# Antibody variants against a Mobiluncus VapC toxin

On this type II toxin-antitoxin system VapC family toxin from Mobiluncus, the antibody Fv covers a largely helical surface that mixes hydrophobic and charged side chains and borders an acidic loop.

Target sequence: MIVDTSVLIAIMAREPGYREYLEKILRSDDTKISAGTAVEFELVARKYGNPPQVLHALGIEITPVDQTHLHWARYAIKNFARGSGSPAELNFGDCFSYAASRALNEPLLFKGTDFSATDVIAA

Starting Fv: VH: QVQLVQSGAEVKKPGASVKVSCKGSGYIFTKHPIHWVRQAPGQRLEWIGEIDAEDGEAKYNQKFKGRVTLTVDISASTAYMELSSLRSEDTAVYYCARKLNRYSPANMLGIWGQGTLVTVSS VL: DVVMTQSPLSLPVTPGEPASISCRSSQSLVDKYGVQVLNWYLQKPGQSPQLLIYGAFWLASGVPDRFSGSGSGTDFTLKISRVEAEDVGVYYCMQVLQTPRTFGQGTKVEIK

A model of the two together, with the target as the first chain:
């Protein structure tokens, strides 16, 4: 299972429904985050605490941004990013989470409807 | 759904051995170690050991001084705990358990079997 | 072995009142990344233990918000803001930092 920044922020901020996200992460055999998504998370979440410690505590593996990941990020830019004509309107950060999900063929855990107009399988 | 189902209650005499089974279902058995915990009547929970379900490597509480053997049968998705040279103080409920998450440092035993009562009496 | 010491060992409570359980370890339970490797379990009468709190303060699934955990290093506390009849049973703290894994003596919570 791949995790998006939106879920980790929800957990750290204790947003409504955060416990369901936390349970899904802890019950997963393998939870992963793109290195690109991890950079975004650490930048955005520093006001809520210690982001690297949270990744470690939850047993989340960081996956590299390699050529396969880049292939799928390019695919996201063409088909789902802002300016593509898609209602998904993925931003820069979203492309990393999307790409990790497709590159590893794993479901993506995200908040609300952030990726609902894409072809990722929701976790 | 993730479940651990244990074998039934046993009555043994001192000096005998007992082998308790723990069948995992609803998950990939080899991805999660199986832990064994016991509870004698009126006593605290006591960790016996854990076994890696993939390679069969086990870690033991030294209290049991080589009397315990942990094994797995991957094809049956079943873990076993064998306790030898039984004594009356080994009368307890024996639990198998696994972690919710295999990689978290918290090692949170969140999935438990129903327990197996082993009674040792002469 | 890491020795876990709970207090009190018996805790009679009136429904609706708060409860507090202390757990002390003989060694620090903070790992090298700062995680408090201490869990809390409830064993209801005739049942297997159930996980309540992991990592000292995160609530497990299905655990009501009236439960909370706190502490760090060697001193940890489980609190119930308003005890309900379903909260009766024996509460255990467990350290999972070192082998062998060790439990506290248990705190029996009863309605008086």
């Amino acid at each position: 299972m791949i995790v998006d920044t939106s879920v980790l922020i929800a957990i750290m901020a204790r947003e409504p429904g955060y416990r369901e996200y936390l349970e899904k992460i802890l019950r997963s055999d393998d939870t992963k985050i793109s290195a690109g998504t991890a950079v975004e998370f650490e930048l955005v979440a520093r006001k809520y605490g210690n982001p690297p410690q949270v990744l470690h505590a939850l047993g989340i593996e960081i996956t590299p941004v390699d050529q396969t990941h880049l292939h799928w990020a390019r695919y996201a830019i063409k088909n789902f990013a802002r300016g593509s004509g898609s209602p998904a309107e993925l931003n820069f950060g979203d492309c990393f989470s999307y790409a990790a999900s497709r590159a590893l063929n794993e479901p993506l855990l995200f908040k609300g409807t952030d990726f609902s107009a894409t072809d990722v399988i929701a976790a | 759904q993730v479940q651990l189902v244990q074998s039934g209650a046993e009555v043994k005499k001192p000096g005998a051995s007992v082998k308790v089974s723990c069948k995992g279902s609803g998950y990939i058995f080899t991805k999660h170690p199986i832990h064994w915990v016991r509870q004698a009547p009126g006593q605290r929970l006591e960790w016996i050991g854990e076994i890696d379900a993939e390679d069969g490597e086990a870690k033991y509480n030294q209290k049991f001084k080589g009397r315990v053997t942990l094994t797995v049968d991957i094809s049956a998705s079943t873990a076993y705990m064998e306790l030898s040279s039984l004594r009356s103080e080994d009368t307890a409920v024996y639990y198998c358990a696994r972690k919710l998450n295999r990689y978290s440092p918290a090692n949170m035993l969140g999935i438990w079997g129903q327990g197996t009562l082993v009674t040792v009496s002469s | 072995d890491v020795v876990m010491t709970q207090s009190p060992l018996s805790l009679p409570v009136t429904p609706g009142e708060p409860a507090s359980i202390s757990c002390r370890s003989s060694q620090s339970l903070v790992d090298k990344y700062g995680v408090q490797v201490l869990n809390w379990y409830l064993q209801k009468p005739g049942q297997s233990p159930q996980l309540l709190i992991y990592g000292a303060f995160w609530l497990a699934s299905g655990v009501p918000d009236r439960f909370s955990g706190s502490g760090s290093g060697t001193d940890f506390t489980l609190k119930i803001s308003r005890v309900e009849a379903e909260d009766v049973g024996v509460y255990y703290c467990m350290q999972v930092l070192q082998t062998p894994r060790t439990f506290g003596q248990g705190t029996k919570v009863e309605i008086k």

The structures and binding effects here are a prediction model's presumably reasonable guesses, and none has been measured. Antibody residues are marked VH or VL and numbered sequentially along each chain; unmarked residues belong to the toxin. Each candidate adds one mutation to the template, the best design so far.

## 1. VH Tyr103Arg

Q: In CDR-H3, VH Tyr103 rests against toxin Gly59. What does arginine do here?

A: Computed binding goes up, and this candidate becomes the template. Arginine keeps the Gly59 contact and adds salt bridges to Asp30 and Glu61, a charge pairing that probably explains the gain.

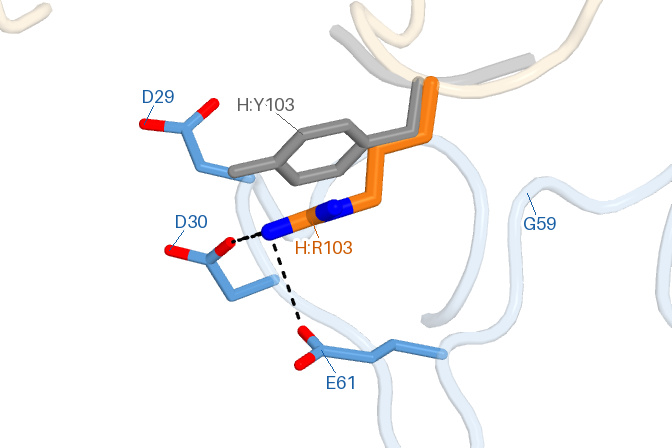
VH Tyr103Arg, with the old side chain gray, the new one orange, and toxin Asp29, Asp30, Gly59 and Glu61 blue. Throughout, dashed lines are the polar contacts of just the one model drawn; the text counts only contacts that most of the models share.

## 2. VH Arg103Ser

Q: VH Arg103 pairs with Asp30 and Glu61 and touches Gly59. How does serine compare?

A: It lowers computed binding. Serine still touches Gly59, but both salt bridges disappear, which is the likely cost. VL Trp58 also shifts from Leu22 to Val54.

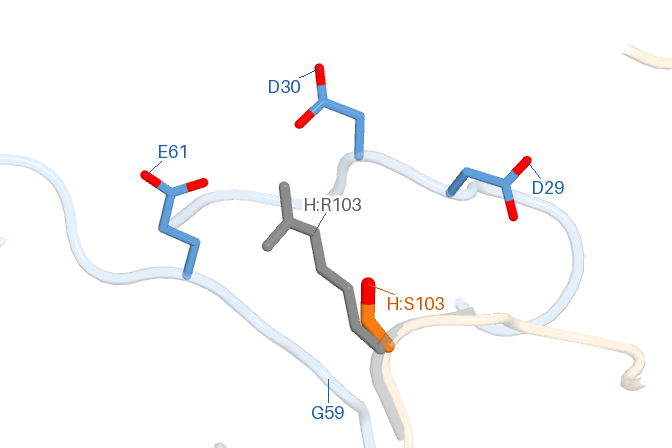
VH Arg103Ser beside toxin Asp30, Gly59 and Glu61.

## 3. VH Arg103Val

Q: What if valine replaces the same arginine, next to Asp30, Gly59 and Glu61?

A: Computed binding falls sharply, and the Fv cannot be placed reliably. Valine also lacks the charge, and its branched, nonpolar shape may suit this acidic patch even less than serine does.

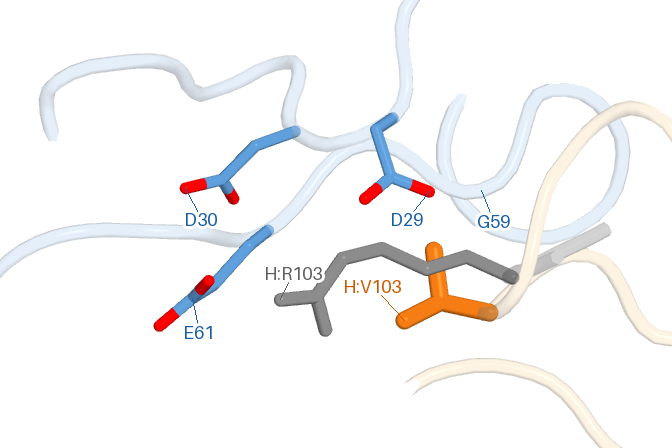
VH Arg103Val beside toxin Asp30, Gly59 and Glu61.

## 4. VH Ser104Arg

Q: VH Ser104, in CDR-H3, hydrogen-bonds to the Ala57 backbone. What follows from an arginine there?

A: Computed binding goes far down, with no dependable binding arrangement. A long side chain probably cannot fit where the small hydroxyl meets the toxin's main chain.

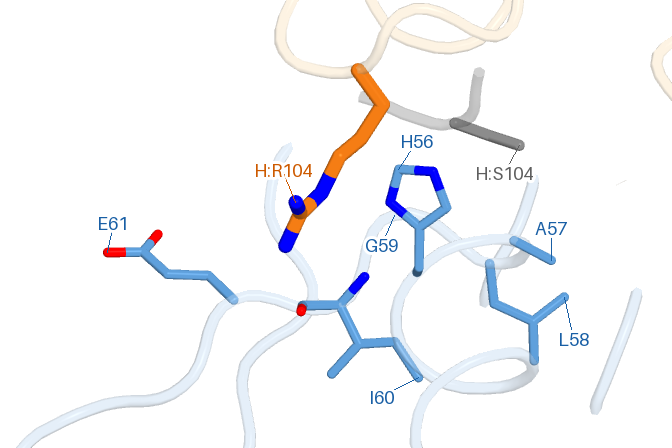
VH Ser104Arg overlaid on the template's pose, with toxin His56 through Glu61.

## 5. VH Pro105Arg

Q: VH Pro105, also in CDR-H3, lies against His56 and Ala57. How does arginine fare?

A: Computed binding rises, making this the new template. Arginine leans on His56, and their backbones form a hydrogen bond, plausibly because arginine has the amide hydrogen that proline lacks. VL Val35 gains contact with Gln53, although hydrogen bonds from VH Asn101 to Ile25, VL Asp31 to His56 and VL Gly34 to Gln53 are lost.

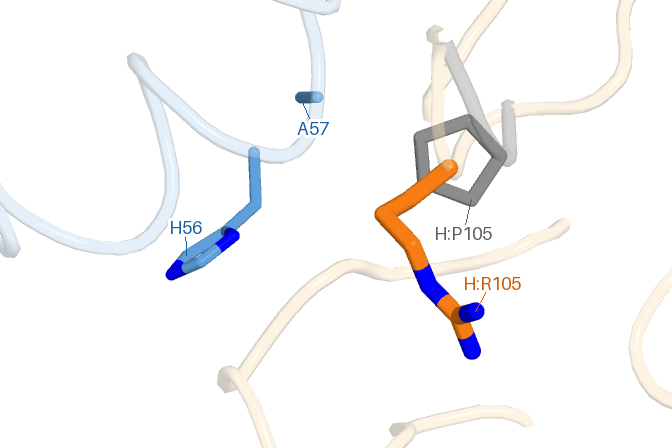
VH Pro105Arg with toxin His56 and Ala57.

## 6. VL Val37Leu

Q: VL Val37, in CDR-L1, has no consistent toxin contact. What is the effect of leucine?

A: Computed binding goes down. Leucine makes no steady contact either. Elsewhere, VH Arg102 gains a salt bridge to Asp30, and VL Trp58 trades Ala57 for Ile11. These contacts do not explain the decline.

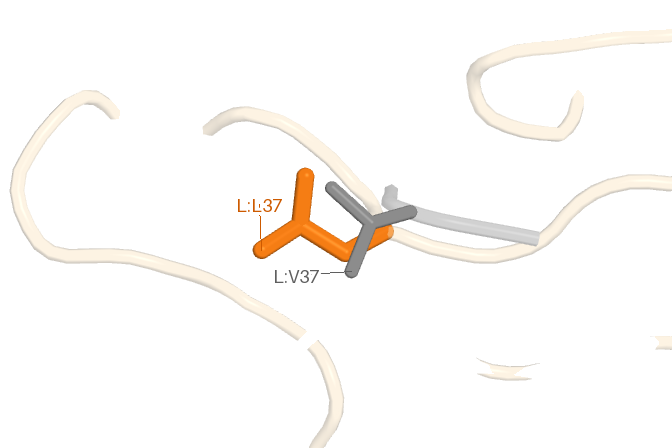
VL Val37Leu, with no toxin residue near enough to show.

## 7. VH Asn101Tyr

Q: In CDR-H3, VH Asn101 touches Leu26 and hydrogen-bonds to the backbones of Leu26 and Ser28. What happens with tyrosine?

A: The mutation sends computed binding far down, leaving no trustworthy model of the complex. The ring is probably too bulky to reproduce the amide's close backbone bonds.

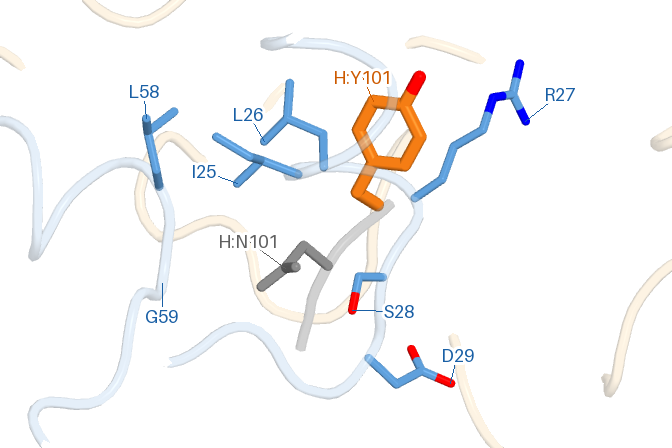
VH Asn101Tyr with toxin Ile25 through Asp29, Leu58 and Gly59.

## 8. VH Ser104Tyr

Q: VH Ser104 bonds to the Ala57 backbone. How does tyrosine behave in its place?

A: Computed binding drops steeply, and the Fv's placement becomes uncertain. Tyrosine has a hydroxyl too, but presumably holds it too far out for the same bond.

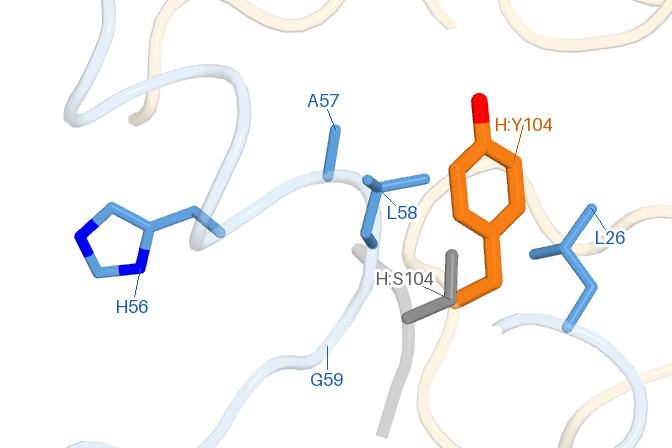
VH Ser104Tyr with toxin Leu26 and His56 through Gly59.

## 9. VL Gly34Asp

Q: VL Gly34, in CDR-L1, grazes Asn50 and Gln53. What does aspartate bring?

A: Computed binding stays about level, so the template keeps glycine. Aspartate settles against Gln53 as VL Val35 loses that contact, and VL Trp58 leaves Leu22 and Ala57 for Ile11. The gains and losses may cancel.

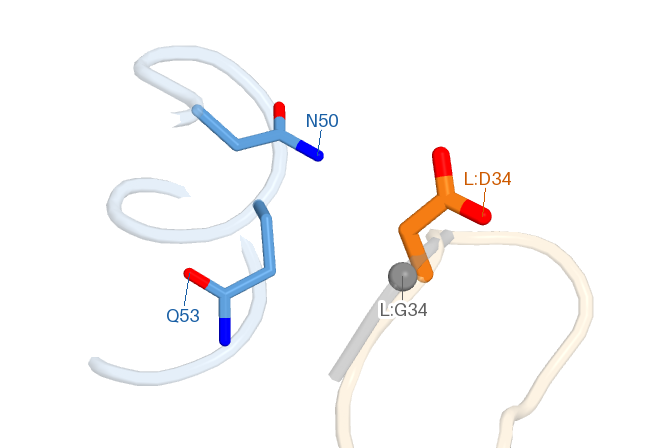
VL Gly34Asp beside toxin Asn50 and Gln53.

## 10. VH Lys99Leu

Q: VH Lys99, at the start of CDR-H3, has no consistent toxin contact. What is the effect of leucine?

A: Computed binding goes up, and the mutation joins the template. Leucine has no steady contact itself, but VH Met108 now meets Leu26, and VL Trp58 moves from Leu22 and Ala57 to Ile11. The benefit may be indirect, through the loop's shape.

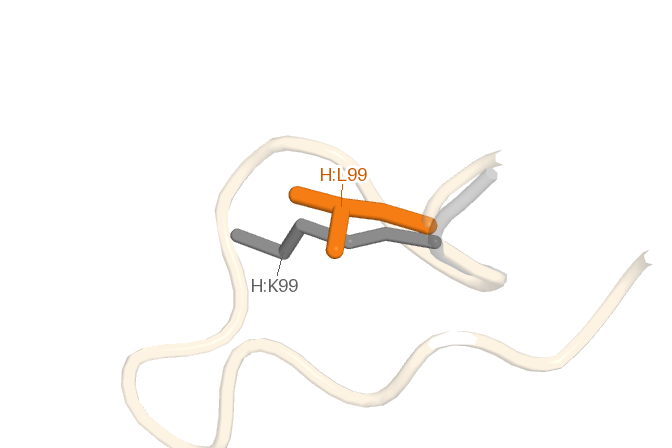
VH Lys99Leu, with no toxin residue near enough to show.

## 11. VH Asn101Asp

Q: VH Asn101 sits against Leu26, bonding to its backbone and that of Ser28. How does aspartate compare?

A: A large fall in computed binding follows, and no reliable complex emerges. Aspartate is similar in size but cannot donate hydrogen bonds, and nearby Asp29 may repel it. Taken with the tyrosine result, this suggests that both size and the neutral amide matter.

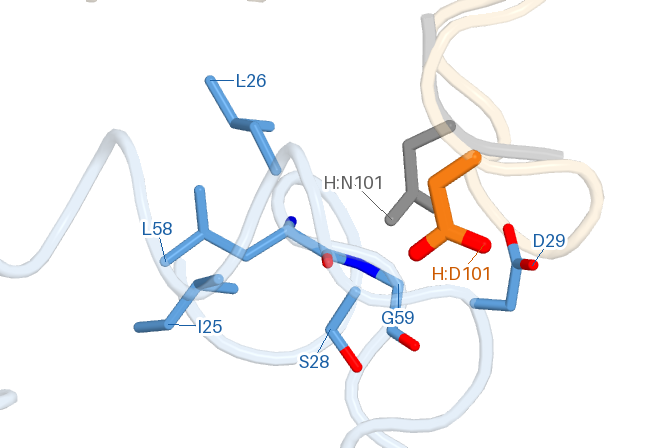
VH Asn101Asp with toxin Ile25, Leu26, Ser28 and Asp29.

## 12. VH Ser104Tyr

Q: With VH Leu99 in the template, VH Ser104 still bonds to the Ala57 backbone. What does tyrosine do in this setting?

A: Again, computed binding goes far down. The ring lies on Ala57 and Leu58, without serine's bond. VH Arg105 moves its backbone bond to Ala57 and forms a different bond to His56, VH Asn101 bonds to Ile25, and VL Val35 loses His56. The extra bulk seems to force an unfavorable rearrangement.

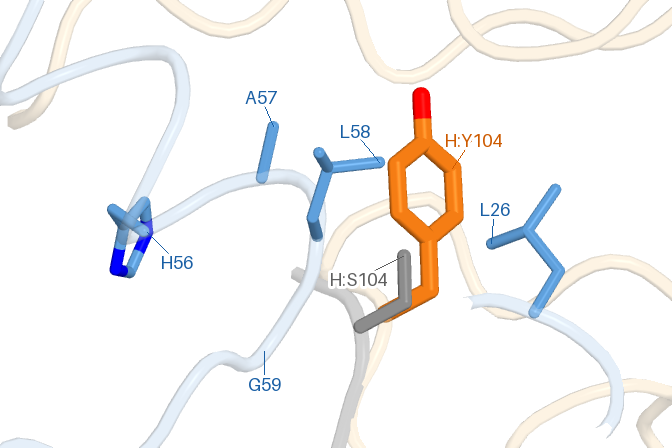
VH Ser104Tyr with toxin Leu26, His56, Ala57, Leu58 and Gly59.

## 13. VH Arg105Asp

Q: VH Arg105 rests on His56, with a hydrogen bond between their backbones. What happens with aspartate?

A: Computed binding plunges. Both His56 contacts survive, while VH Asn101 loses its packing against Leu26 and the VL Gly34 backbone bonds to Gln53. These shifts hardly explain so large a drop; negative charge may be unwelcome on a loop facing acidic residues.

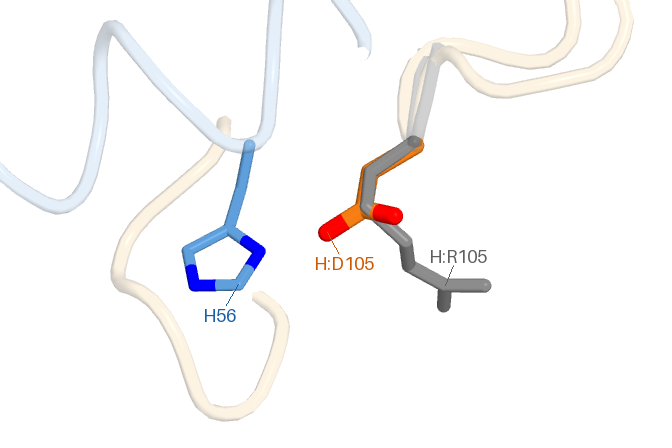
VH Arg105Asp beside toxin His56.

## 14. VH Arg105Tyr

Q: How does tyrosine fare in place of VH Arg105, which touches His56 and bonds to its backbone?

A: It takes computed binding sharply down. Tyrosine touches His56 without the backbone bond, and VL Trp58 loses Ile11. Since aspartate keeps that bond and also fares badly, arginine's charge or long, flexible shape probably matters too.

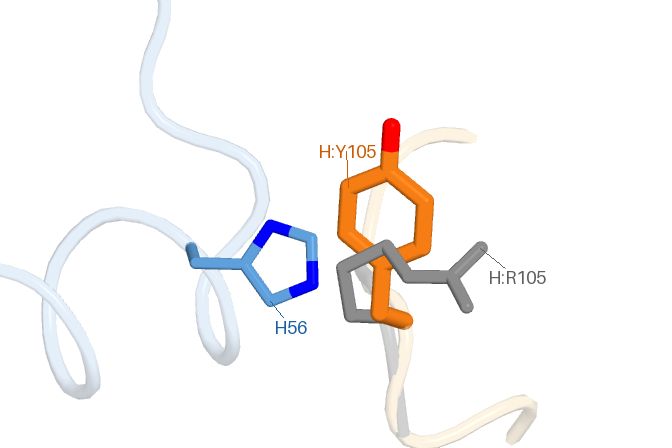
VH Arg105Tyr beside toxin His56.

## What this target wants

Candidate 10 is the best overall, carrying VH Lys99Leu, Tyr103Arg and Pro105Arg. Its computed binding is far above the starting design's, and its interface is predicted with moderate confidence.

Final Fv: VH: QVQLVQSGAEVKKPGASVKVSCKGSGYIFTKHPIHWVRQAPGQRLEWIGEIDAEDGEAKYNQKFKGRVTLTVDISASTAYMELSSLRSEDTAVYYCARLLNRRSRANMLGIWGQGTLVTVSS VL: DVVMTQSPLSLPVTPGEPASISCRSSQSLVDKYGVQVLNWYLQKPGQSPQLLIYGAFWLASGVPDRFSGSGSGTDFTLKISRVEAEDVGVYYCMQVLQTPRTFGQGTKVEIK

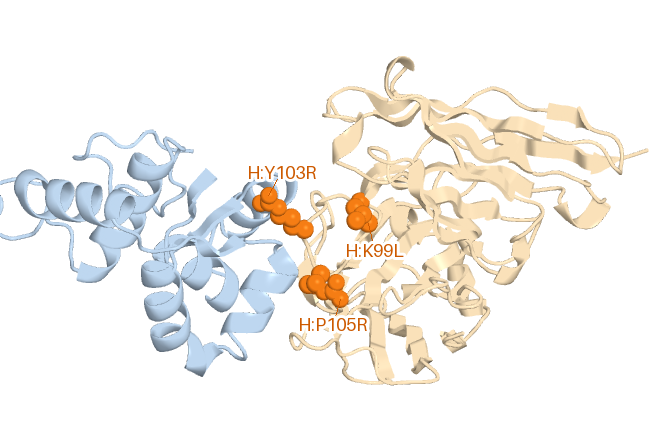
The final complex, with the toxin pale blue, the Fv pale orange and the mutated side chains as orange spheres.

The predictions favor a positively charged CDR-H3, with VH Arg102 at Asp30, VH Arg103 bridging Asp30 and Glu61, and VH Arg105 against His56. Compact polar side chains, VH Asn101 and VH Ser104, bond to the toxin's backbone. At VH 99, away from direct contact, leucine is preferred to lysine.

Around this center, positions not varied here complete the modelled interface. VH Leu100, VH Met108 and VL Tyr54 cover hydrophobic Leu26, while VL Tyr33 and VL Val35 meet His56. VL Ser61 bonds to Glu23, and VL Asp65 pairs with Arg19.

The predictions argue against bulk at VH 101 or 104, aspartate at VH 101, replacing arginine at VH 103 or 105, and leucine at VL 37.